# A helical minibinder against a Nocardia tail assembly chaperone

The surface that this minibinder covered on the tail assembly chaperone of Nocardia farcinica was built from helices and their adjoining loops. It combined a nonpolar stretch of leucine, phenylalanine and methionine side chains with a loop offering hydrogen bonds and a helix bearing glutamates.

Target sequence: MSRNRNRRPRPAGAPEPQDFKPKSPAEREAKGGDTVEVKFRGMTFEVAADPAKWSYWQVTQWLPSNNFANACIGLLGPGQTAKIHMRYPDLTSVGALELFSELFMEIAKATGFGNTGNS

Starting binder, 81 residues: LILQIYYILMMAQIEVFKEAKKEGKSGLMLKLHSMMNKKNSQFYKKLEKKMKTKSDEELLKDAEEYAKKLIKEFKEYIKKN

Computed backbone of the complex, before any changes:
């Protein structure tokens, strides 16, 4: 029976405490530093630098199923995804698995996803 | 924690894809993706229960051990298929 009153009855006031790493004023002023650059197959992309801030609906929901394509598309947005579409108009299902798994690996390297694991 | 576990299992998937490509069997990638996701789904169901009793470090260690086992299993699958 998993109905114990476990702790988290308070999602309510939560948004603010999630950012417990003290954000310095300089970090907030460097708004242009909210993204990192990823180079991939001669293309350059900008993605959100902090994986903890990745959108659940656009990005994080896809990670448990290893949906590399939808995760990358959520991180890139439609404008940057269009570069890939234009470069590979005939991309196959197998090709997409290859391309987007490789692209996601580069994004993970650039953002520290998994390595910092930031608690 | 959960993002680190996602990363561990995603890297396992990428490692298996690399092996299939290296062996000239990229045609298996769709099937490998599906099979590994089914195993991962079971892992996540068990993880949900373990999160009530285990520390983050224990859970990360479990995920790393699971991922190593998964990679070994599917590298063998690739060789036989």
């Amino acid at each position: 029976m998993s109905r114990n009153r476990n702790r988290r009855p308070r999602p309510a006031g939560a948004p603010e405490p999630q950012d417990f790493k003290p954000k310095s004023p300089a970090e907030r002023e460097a708004k242009g530093g909210d993204t990192v650059e990823v180079k991939f197959r001669g293309m350059t992309f900008e993605v959100a630098a902090d994986p903890a801030k990745w959108s659940y609906w656009q990005v994080t929901q896809w990670l448990p199923s290893n949906n590399f394509a939808n995760a990358c598309i959520g991180l890139l947005g439609p404008g940057q995804t269009a570069k890939i579409h234009m470069r590979y108009p005939d991309l196959t299902s197998v090709g997409a698995l290859e391309l987007f798994s490789e692209l996601f690996m580069e994004i993970a390297k650039a953002t520290g996803f998994g390595n910092t694991g930031n608690s | 924690l959960i993002l680190q576990i996602y990363y561990i299992l995603m890297m396992a998937q990428i490692e298996v894809f690399k092996e299939a490509k290296k062996e000239g069997k990229s045609g298996l990638m769709l099937k490998l993706h599906s099979m590994m996701n089914k195993k991962n789904s079971q892992f996540y169901k068990k993880l949900e229960k373990k999160m009530k009793t285990k520390s983050d470090e224990e859970l990360l260690k479990d995920a790393e051990e699971y991922a190593k086992k998964l990679i070994k299993e599917f590298k063998e699958y690739i060789k036989k298929n």

All structures and binding effects here were computed rather than measured, and may be mistaken. The binder met the target through its first two helices. Each step edited the current lead, the best design up to that point.

## 1. Phenylalanine 17 and lysine 52 to methionine

The binder's Phe17, in its first helix, lay against the target's Phe68, Leu97 and Ser101, while its Lys52 had no lasting contact. As predicted, changing both to methionine was a large loss for binding, and the starting design remained the current lead.

Met17 reached only the target's Leu97, and the salt bridge from binder Lys21 to target Glu102 disappeared. A flexible chain may have filled the ring's space poorly, though neither edit was tested alone.

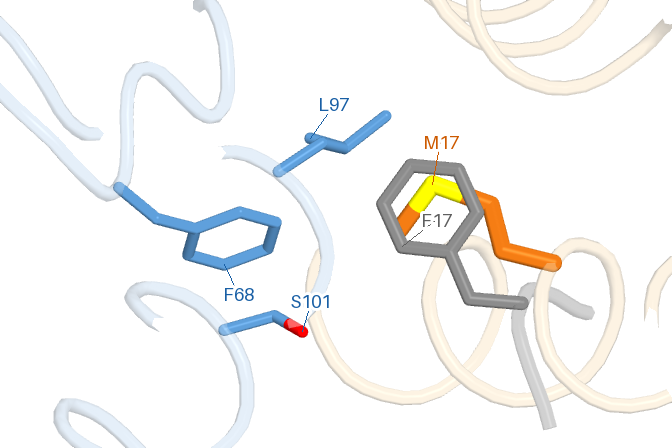
Phenylalanine 17 to methionine, with the old side chain gray, the new one orange and target Phe68, Leu97 and Ser101 blue. Here and below, any dashes link polar atoms that lie close in one sampled model; the text counts only contacts that most of the models share.

## 2. Methionine 10 to tryptophan, methionine 29 to isoleucine, leucine 30 to tyrosine

The binder's Met10 rested on the target's Leu63, Phe68 and Phe104, and its Met29 and Leu30 both covered target Val94 and Leu97. Predicted binding was greatly diminished by these edits, which were dropped.

The complex could not be modelled reliably, so the new contacts were unknown. Crowding by the larger rings was one possible cause.

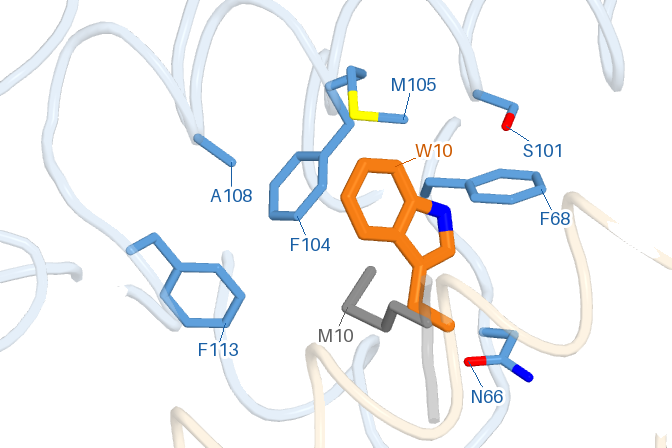
Methionine 10 to tryptophan, with target Asn66, Phe68 and Phe104.

## 3. Glutamine 13 to serine, asparagine 40 to leucine

The binder's Gln13 hydrogen-bonded to target Asn66 and leaned on Phe68, whereas binder Asn40 only grazed Asn66. The variant lost predicted affinity and was set aside.

Ser13 kept the hydrogen bond but gave up the packing, and Leu40 stayed peripheral. Serine was perhaps too small to cover this patch, although the leucine may have contributed.

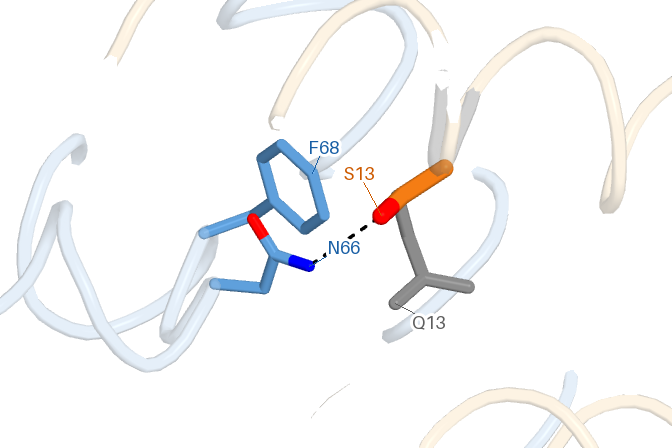
Glutamine 13 to serine, with target Asn66 and Phe68.

## 4. Asparagine 37 to histidine

Asn37, in the binder's second helix, touched the target's Ser65 and hydrogen-bonded to its backbone. When histidine was put in its place, predicted affinity fell, and asparagine was retained.

His37 still met Ser65, but without the hydrogen bond. The rigid ring probably could not present a polar group to the loop as the compact amide had.

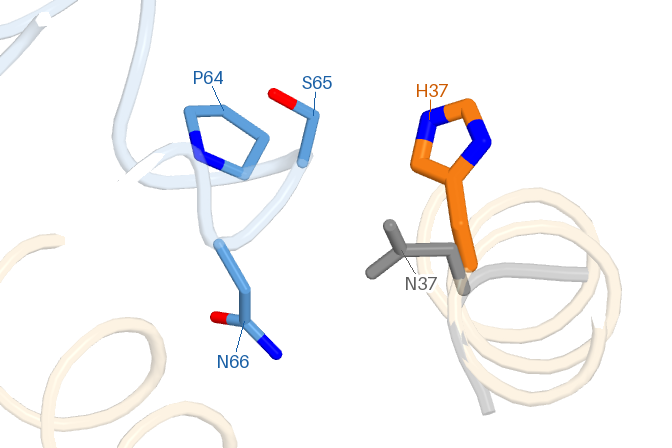
Asparagine 37 to histidine, with target Pro64, Ser65 and Asn66.

## 5. Glutamine 4 to arginine

Near the binder's amino terminus, Gln4 brushed the target's Gly114. The computed effect of arginine on binding was essentially null, so the current lead stood.

Arg4 only skimmed target Gly114 and Asn115. A side chain so loosely engaged presumably had little to gain from a charge.

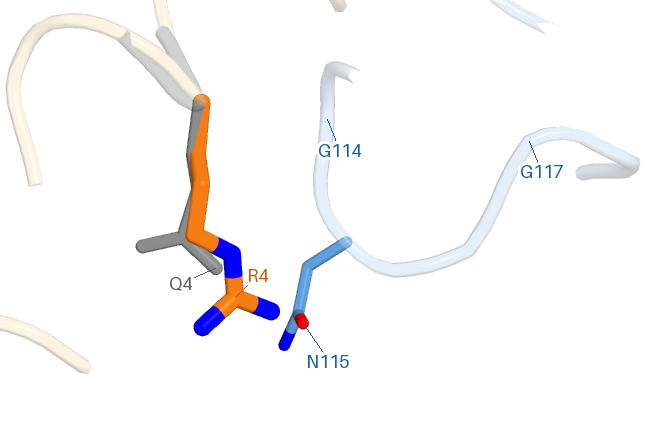
Glutamine 4 to arginine, with target Gly114, Asn115 and Gly117.

## 6. Lysine 18 to glutamine, serine 26 to arginine

The binder's Lys18 lay on target Met105, and its Ser26 scarcely reached target Val94. Judged by the predictions, the pair was a gain for binding, and both edits entered the current lead.

Gln18 hydrogen-bonded to the target's Glu102, while Arg26 stretched over target Val94 and formed a salt bridge with Glu98. Closer engagement of the acidic helix was the likely benefit, though the share of each edit was unresolved.

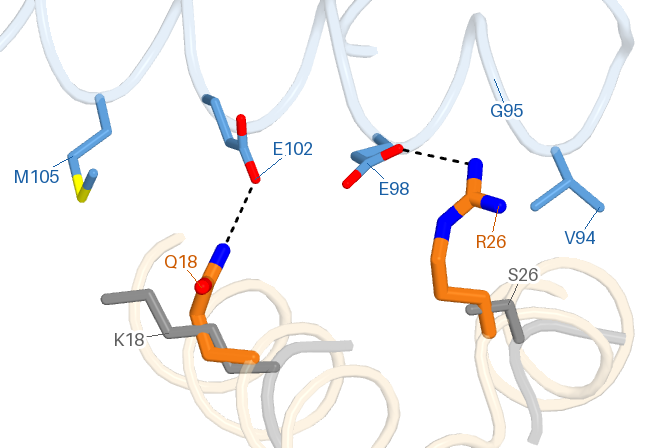
Serine 26 to arginine and lysine 18 to glutamine, with target Val94, Glu98, Glu102 and Met105.

## 7. Tyrosine 6 to leucine, asparagine 37 to threonine

This step examined the binder's Tyr6, which covered target Leu63 and Pro64, and its Asn37, bonded to the backbone of target Ser65. Modelled binding was sharply diminished, and neither edit was kept.

Leu6 had the same partners and Thr37 preserved the hydrogen bond, so the contacts did not explain the result. Leucine may simply have covered the site less fully than a flat ring.

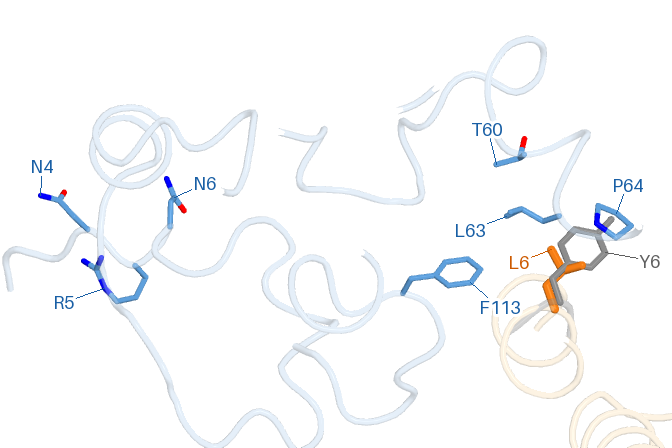
Tyrosine 6 to leucine, with target Thr60, Leu63 and Pro64.

## 8. Tyrosine 7 to phenylalanine, phenylalanine 17 to valine, tyrosine 44 to tryptophan

The binder's Tyr7 touched target Phe113 and Gly114, its Phe17 target Phe68, Leu97 and Ser101, and its Tyr44 target Pro64. This variant showed a large loss of predicted affinity and was discarded.

On the target, Phe7 added Phe104 and Ala108, Val17 held only Phe68, and Trp44 left Pro64 to hydrogen-bond with Asn66. The binder shifted, and its Tyr6 also lost Pro64. The altered side-chain volumes may together have unseated the helices.

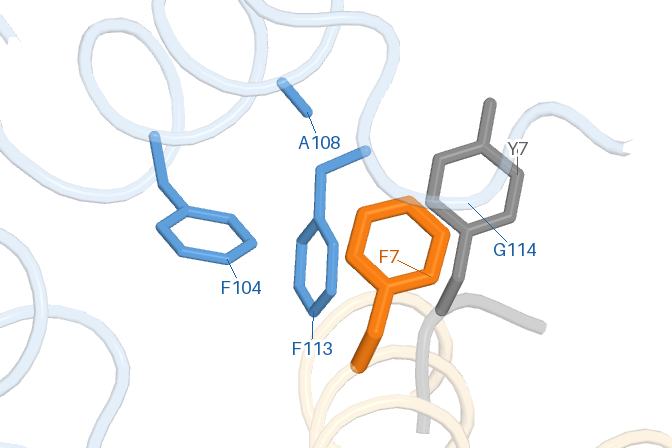
Tyrosine 7 to phenylalanine, with target Phe104, Ala108, Phe113 and Gly114.

## 9. Glutamine 13 to valine, phenylalanine 17 to leucine, histidine 33 to asparagine

The binder's Gln13 touched target Asn66, and its Phe17 spanned target Phe68, Leu97 and Ser101. Its His33 met Leu97 and hydrogen-bonded to the Asn66 backbone. With all three edits in the binder, predicted affinity rose, giving a new current lead.

Val13 settled on target Phe68, while Leu17 and Asn33 touched Leu97. Valine possibly supplied the nonpolar cover for Phe68 that position 17 gave up, a compensation absent from steps 1 and 8. No single edit could be credited.

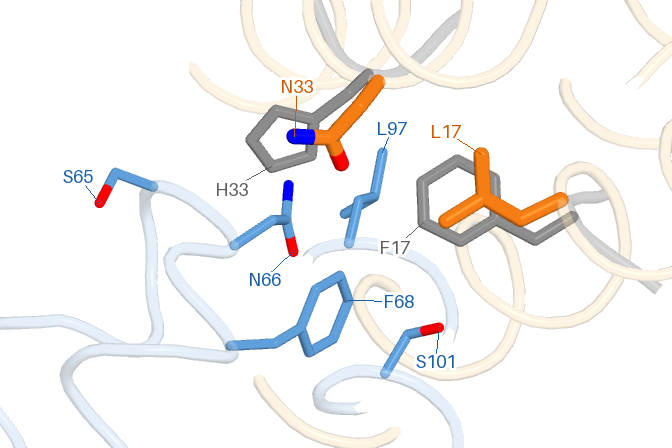
Phenylalanine 17 to leucine and histidine 33 to asparagine, with target Asn66, Phe68 and Leu97.

## 10. Lysine 21 to phenylalanine, arginine 26 to leucine, leucine 30 to valine

The binder's Lys21 formed salt bridges with target Glu98 and Glu102, and its Arg26 with Glu98. Its Leu30 covered target Ser93, Val94 and Leu97. In the models, these edits were a heavy loss for binding, and none was adopted.

The salt bridges vanished, as did the hydrogen bond from binder Gln18, and Val30 reached only Val94. Leaving the glutamates without countercharges while thinning the nearby packing probably accounted for the decline.

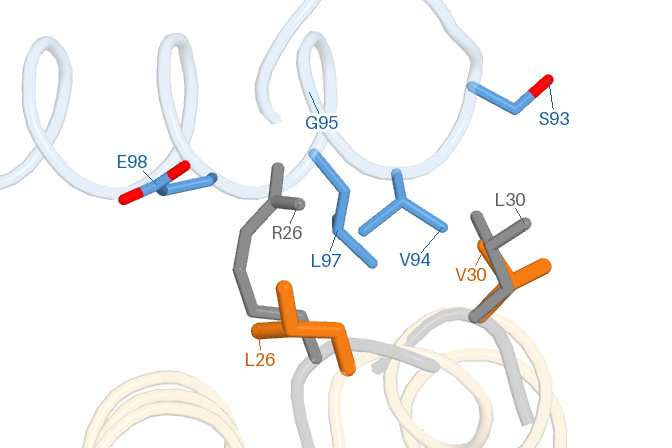
Leucine 30 to valine and arginine 26 to leucine, with target Ser93, Val94, Leu97 and Glu98.

## 11. Tyrosine 6 to glycine

Here the binder's Tyr6, lying across target Leu63 and Pro64, was edited alone. Predicted binding was greatly diminished, and tyrosine stayed.

Gly6 made no persistent contact with the target. The missing ring was the likely cause, perhaps compounded by the tendency of glycine to loosen a helix.

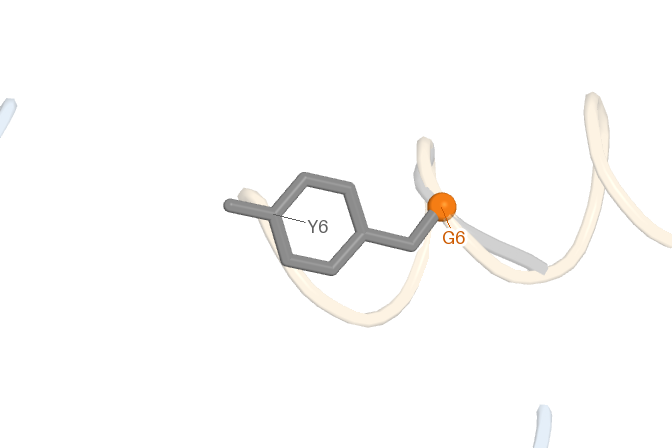
Tyrosine 6 to glycine, with the old binder laid onto the new pose and no target residue near enough to draw.

## 12. Glutamine 18 to lysine, leucine 70 to phenylalanine

The binder's Gln18 hydrogen-bonded to target Glu102, while its Leu70, in the third helix, lay off the interface. The variant gave a loss of predicted affinity and was not retained.

Neither new residue held on to the target, despite the complementary charge of lysine. This suggested that the glutamine's hydrogen bond mattered, although Phe70 might have disturbed the binder's own fold.

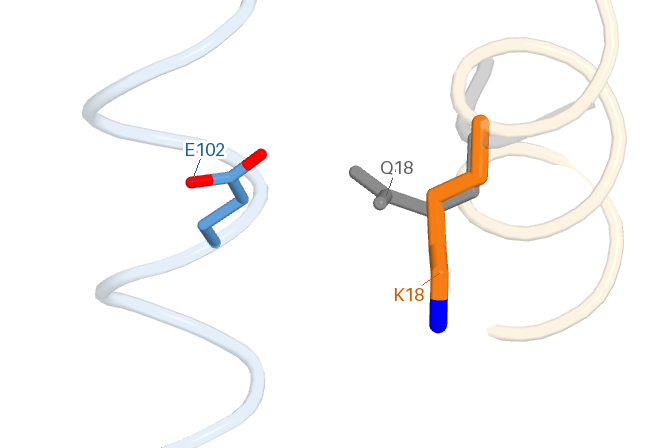
Glutamine 18 to lysine, with target Glu102.

## 13. Arginine 26 to histidine

The binder's Arg26 rested on target Val94 and paired with Glu98. When histidine replaced it, predicted affinity roughly held, and the current lead kept arginine.

His26 made only glancing contact with either partner. That salt bridge therefore seemed dispensable, perhaps because binder Lys21 also paired with Glu98.

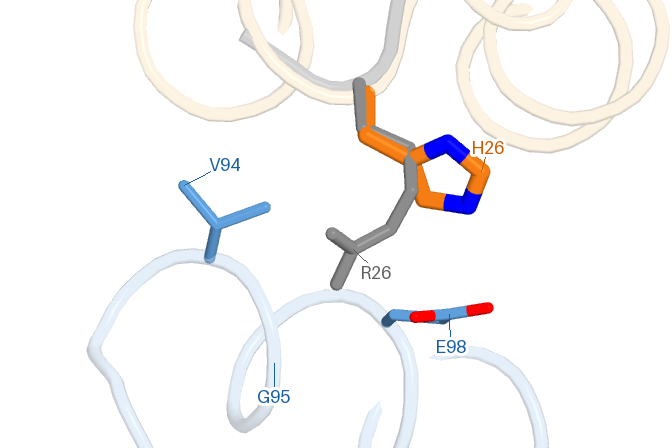
Arginine 26 to histidine, with target Val94, Gly95 and Glu98.

## 14. Tyrosine 6 to valine, asparagine 37 to tryptophan, tyrosine 44 to isoleucine

These three binder residues together held the target segment from Leu63 to Ser65. The computed effect on binding was strongly unfavorable, and the edits were dropped.

Val6 lost target Pro64, though Ile44 still touched it, and Trp37 lacked the bond to the Ser65 backbone. New hydrogen bonds from binder Asn33 to target Asn66 apparently could not offset losses resembling those of steps 4 and 11.

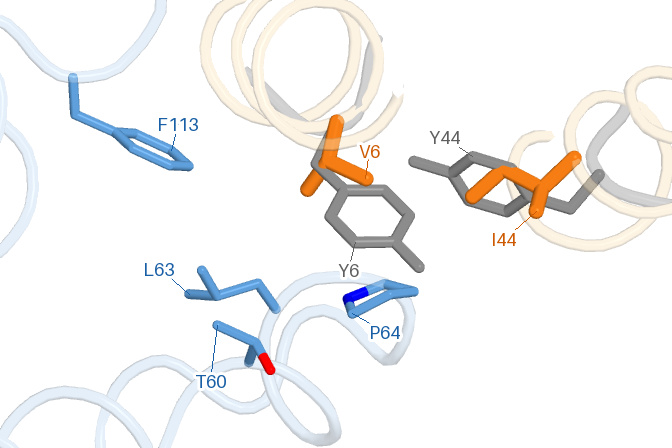
Tyrosine 6 to valine and tyrosine 44 to isoleucine, with target Thr60, Leu63 and Pro64.

## 15. Methionine 10 to asparagine

The binder's Met10 sat among the target's nonpolar Leu63, Phe68 and Phe104. By the predictions, asparagine there was a gain for binding, and it joined the current lead.

Asn10 stayed against both phenylalanines and hydrogen-bonded to the target's Asn66 and the backbone of Leu63. Binder Tyr6 also gained contact with target Thr60. The amide probably satisfied polar groups at the edge of this oily site that methionine had merely lain beside.

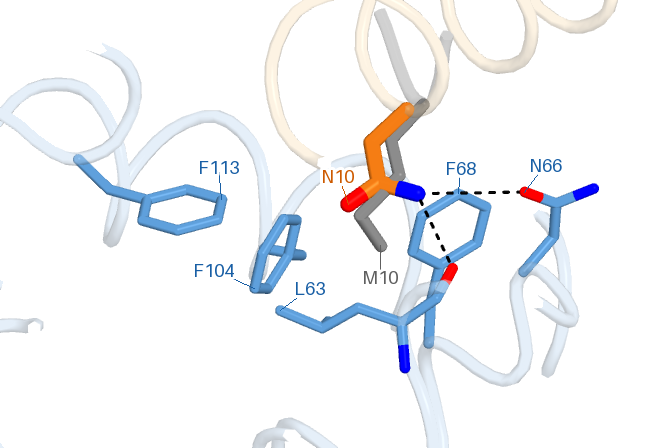
Methionine 10 to asparagine, with target Leu63, Asn66, Phe68 and Phe104.

## 16. Tyrosine 7 to glutamate, lysine 21 to arginine

The binder's Tyr7 lay on target Phe113 and Gly114, and its Lys21 bridged target Glu98 and Glu102. Expected binding was much diminished by the pair, leaving the current lead unchanged.

Both new residues kept those partners, but Arg21 approached the target's Arg41, and binder Gln18 lost Glu102. Repulsion between the arginines and a carboxylate placed against Phe113 were both plausible costs.

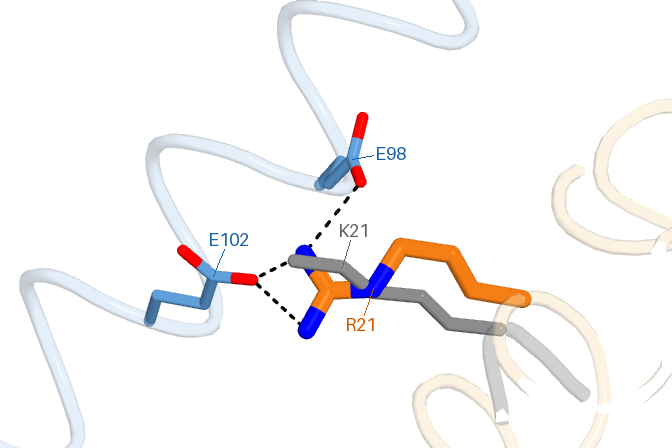
Lysine 21 to arginine, with target Glu98 and Glu102.

## 17. Glutamine 4 to histidine, methionine 11 to glutamate

The binder's Gln4 skirted the target loop from Gly114 to Thr116, and its Met11 pressed on target Phe104. The variant had lower predicted affinity and was set aside.

His4 remained marginal, while Glu11 left Phe104 and hardly reached target Met105. Since position 4 had tolerated arginine, replacing a nonpolar contact with a charge at position 11 was the likelier cause.

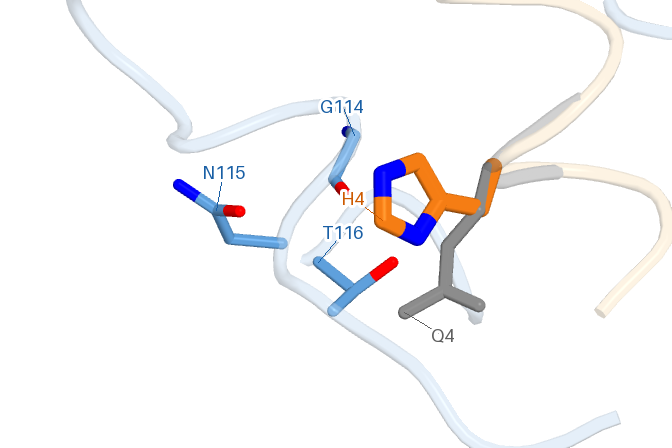
Glutamine 4 to histidine, with target Gly114, Asn115 and Thr116.

## 18. Isoleucine 14 to asparagine, leucine 17 to glutamate, asparagine 40 to proline

The binder's Ile14 fitted against target Phe68, Ser101 and Met105, its Leu17 met target Leu97, and its Asn40 grazed target Pro64 and Asn66. Once the edits were in, predicted affinity fell steeply, and all were discarded.

No dependable arrangement of the complex emerged. Polar groups on the nonpolar face, a proline disrupting the second helix, or both could have been responsible.

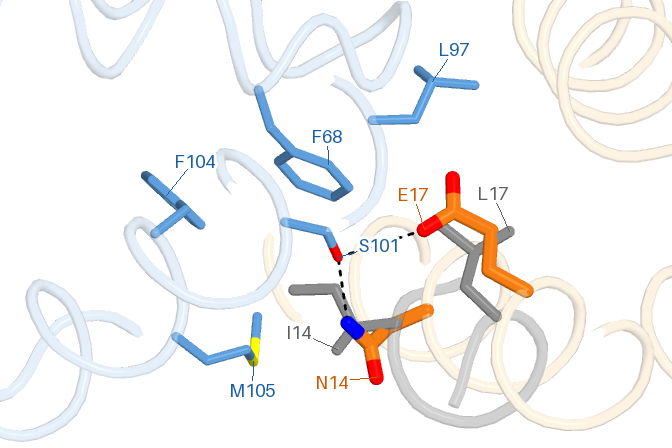
Isoleucine 14 to asparagine and leucine 17 to glutamate, with target Phe68, Leu97, Ser101 and Met105.

## 19. Glutamine 4 to lysine, leucine 30 to isoleucine

The binder's Gln4 lightly touched target Gly114 to Thr116, and its Leu30 covered target Ser93, Val94 and Leu97. The predicted effect on binding was about neutral, and the current lead stood.

Lys4 had no regular partner, and Ile30 kept Ser93 and Val94 but released Leu97. A nonpolar side chain of equal size apparently sufficed.

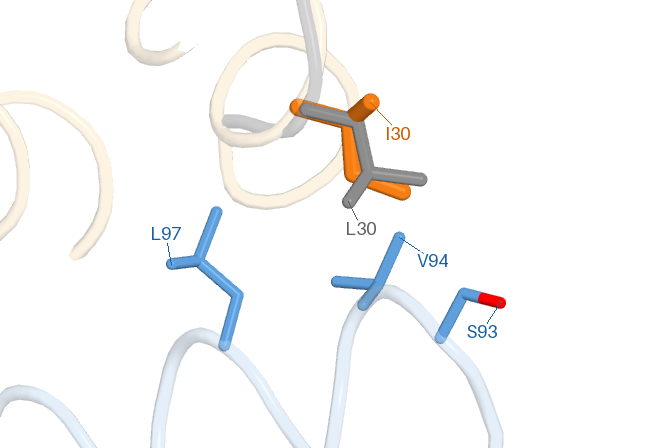
Leucine 30 to isoleucine, with target Ser93, Val94 and Leu97.

## The resulting design and the target's preferences

The best design carried the edits of steps 6, 9 and 15, which gave the binder Asn10, Val13, Leu17, Gln18, Arg26 and Asn33. It was predicted to bind far better than the start, with a confidently modelled interface.

Final binder: LILQIYYILNMAVIEVLQEAKKEGKRGLMLKLNSMMNKKNSQFYKKLEKKMKTKSDEELLKDAEEYAKKLIKEFKEYIKKN

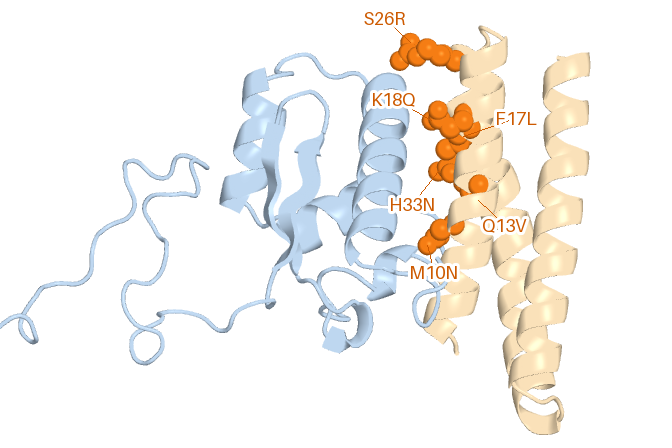
The whole final complex, with the target pale blue, the binder pale orange and side chains that differ from the start as orange spheres.

The predictions favored nonpolar side chains at binder positions 11, 13, 14, 17 and 30, over the target's Phe68, Val94, Leu97, Phe104 and Met105. They favored tyrosine at binder position 6, against target Leu63 and Pro64, and less certainly at 7 and 44, which were only edited in combination. Along the target segment from Leu63 to Asn66, they preferred asparagines at binder positions 10 and 37, able to bond to the backbone. Opposite the target's glutamates they favored binder Gln18 and Lys21, while positions 4 and 26 allowed some latitude.

The predictions weighed against removing the ring at binder position 6 or putting one at 37. On the weaker evidence of combined edits, they also discouraged bulky rings at 10 and 30, acidic residues on the nonpolar face, proline within a contacting helix, and nonpolar replacements for the positive charges facing the target's Glu98 and Glu102.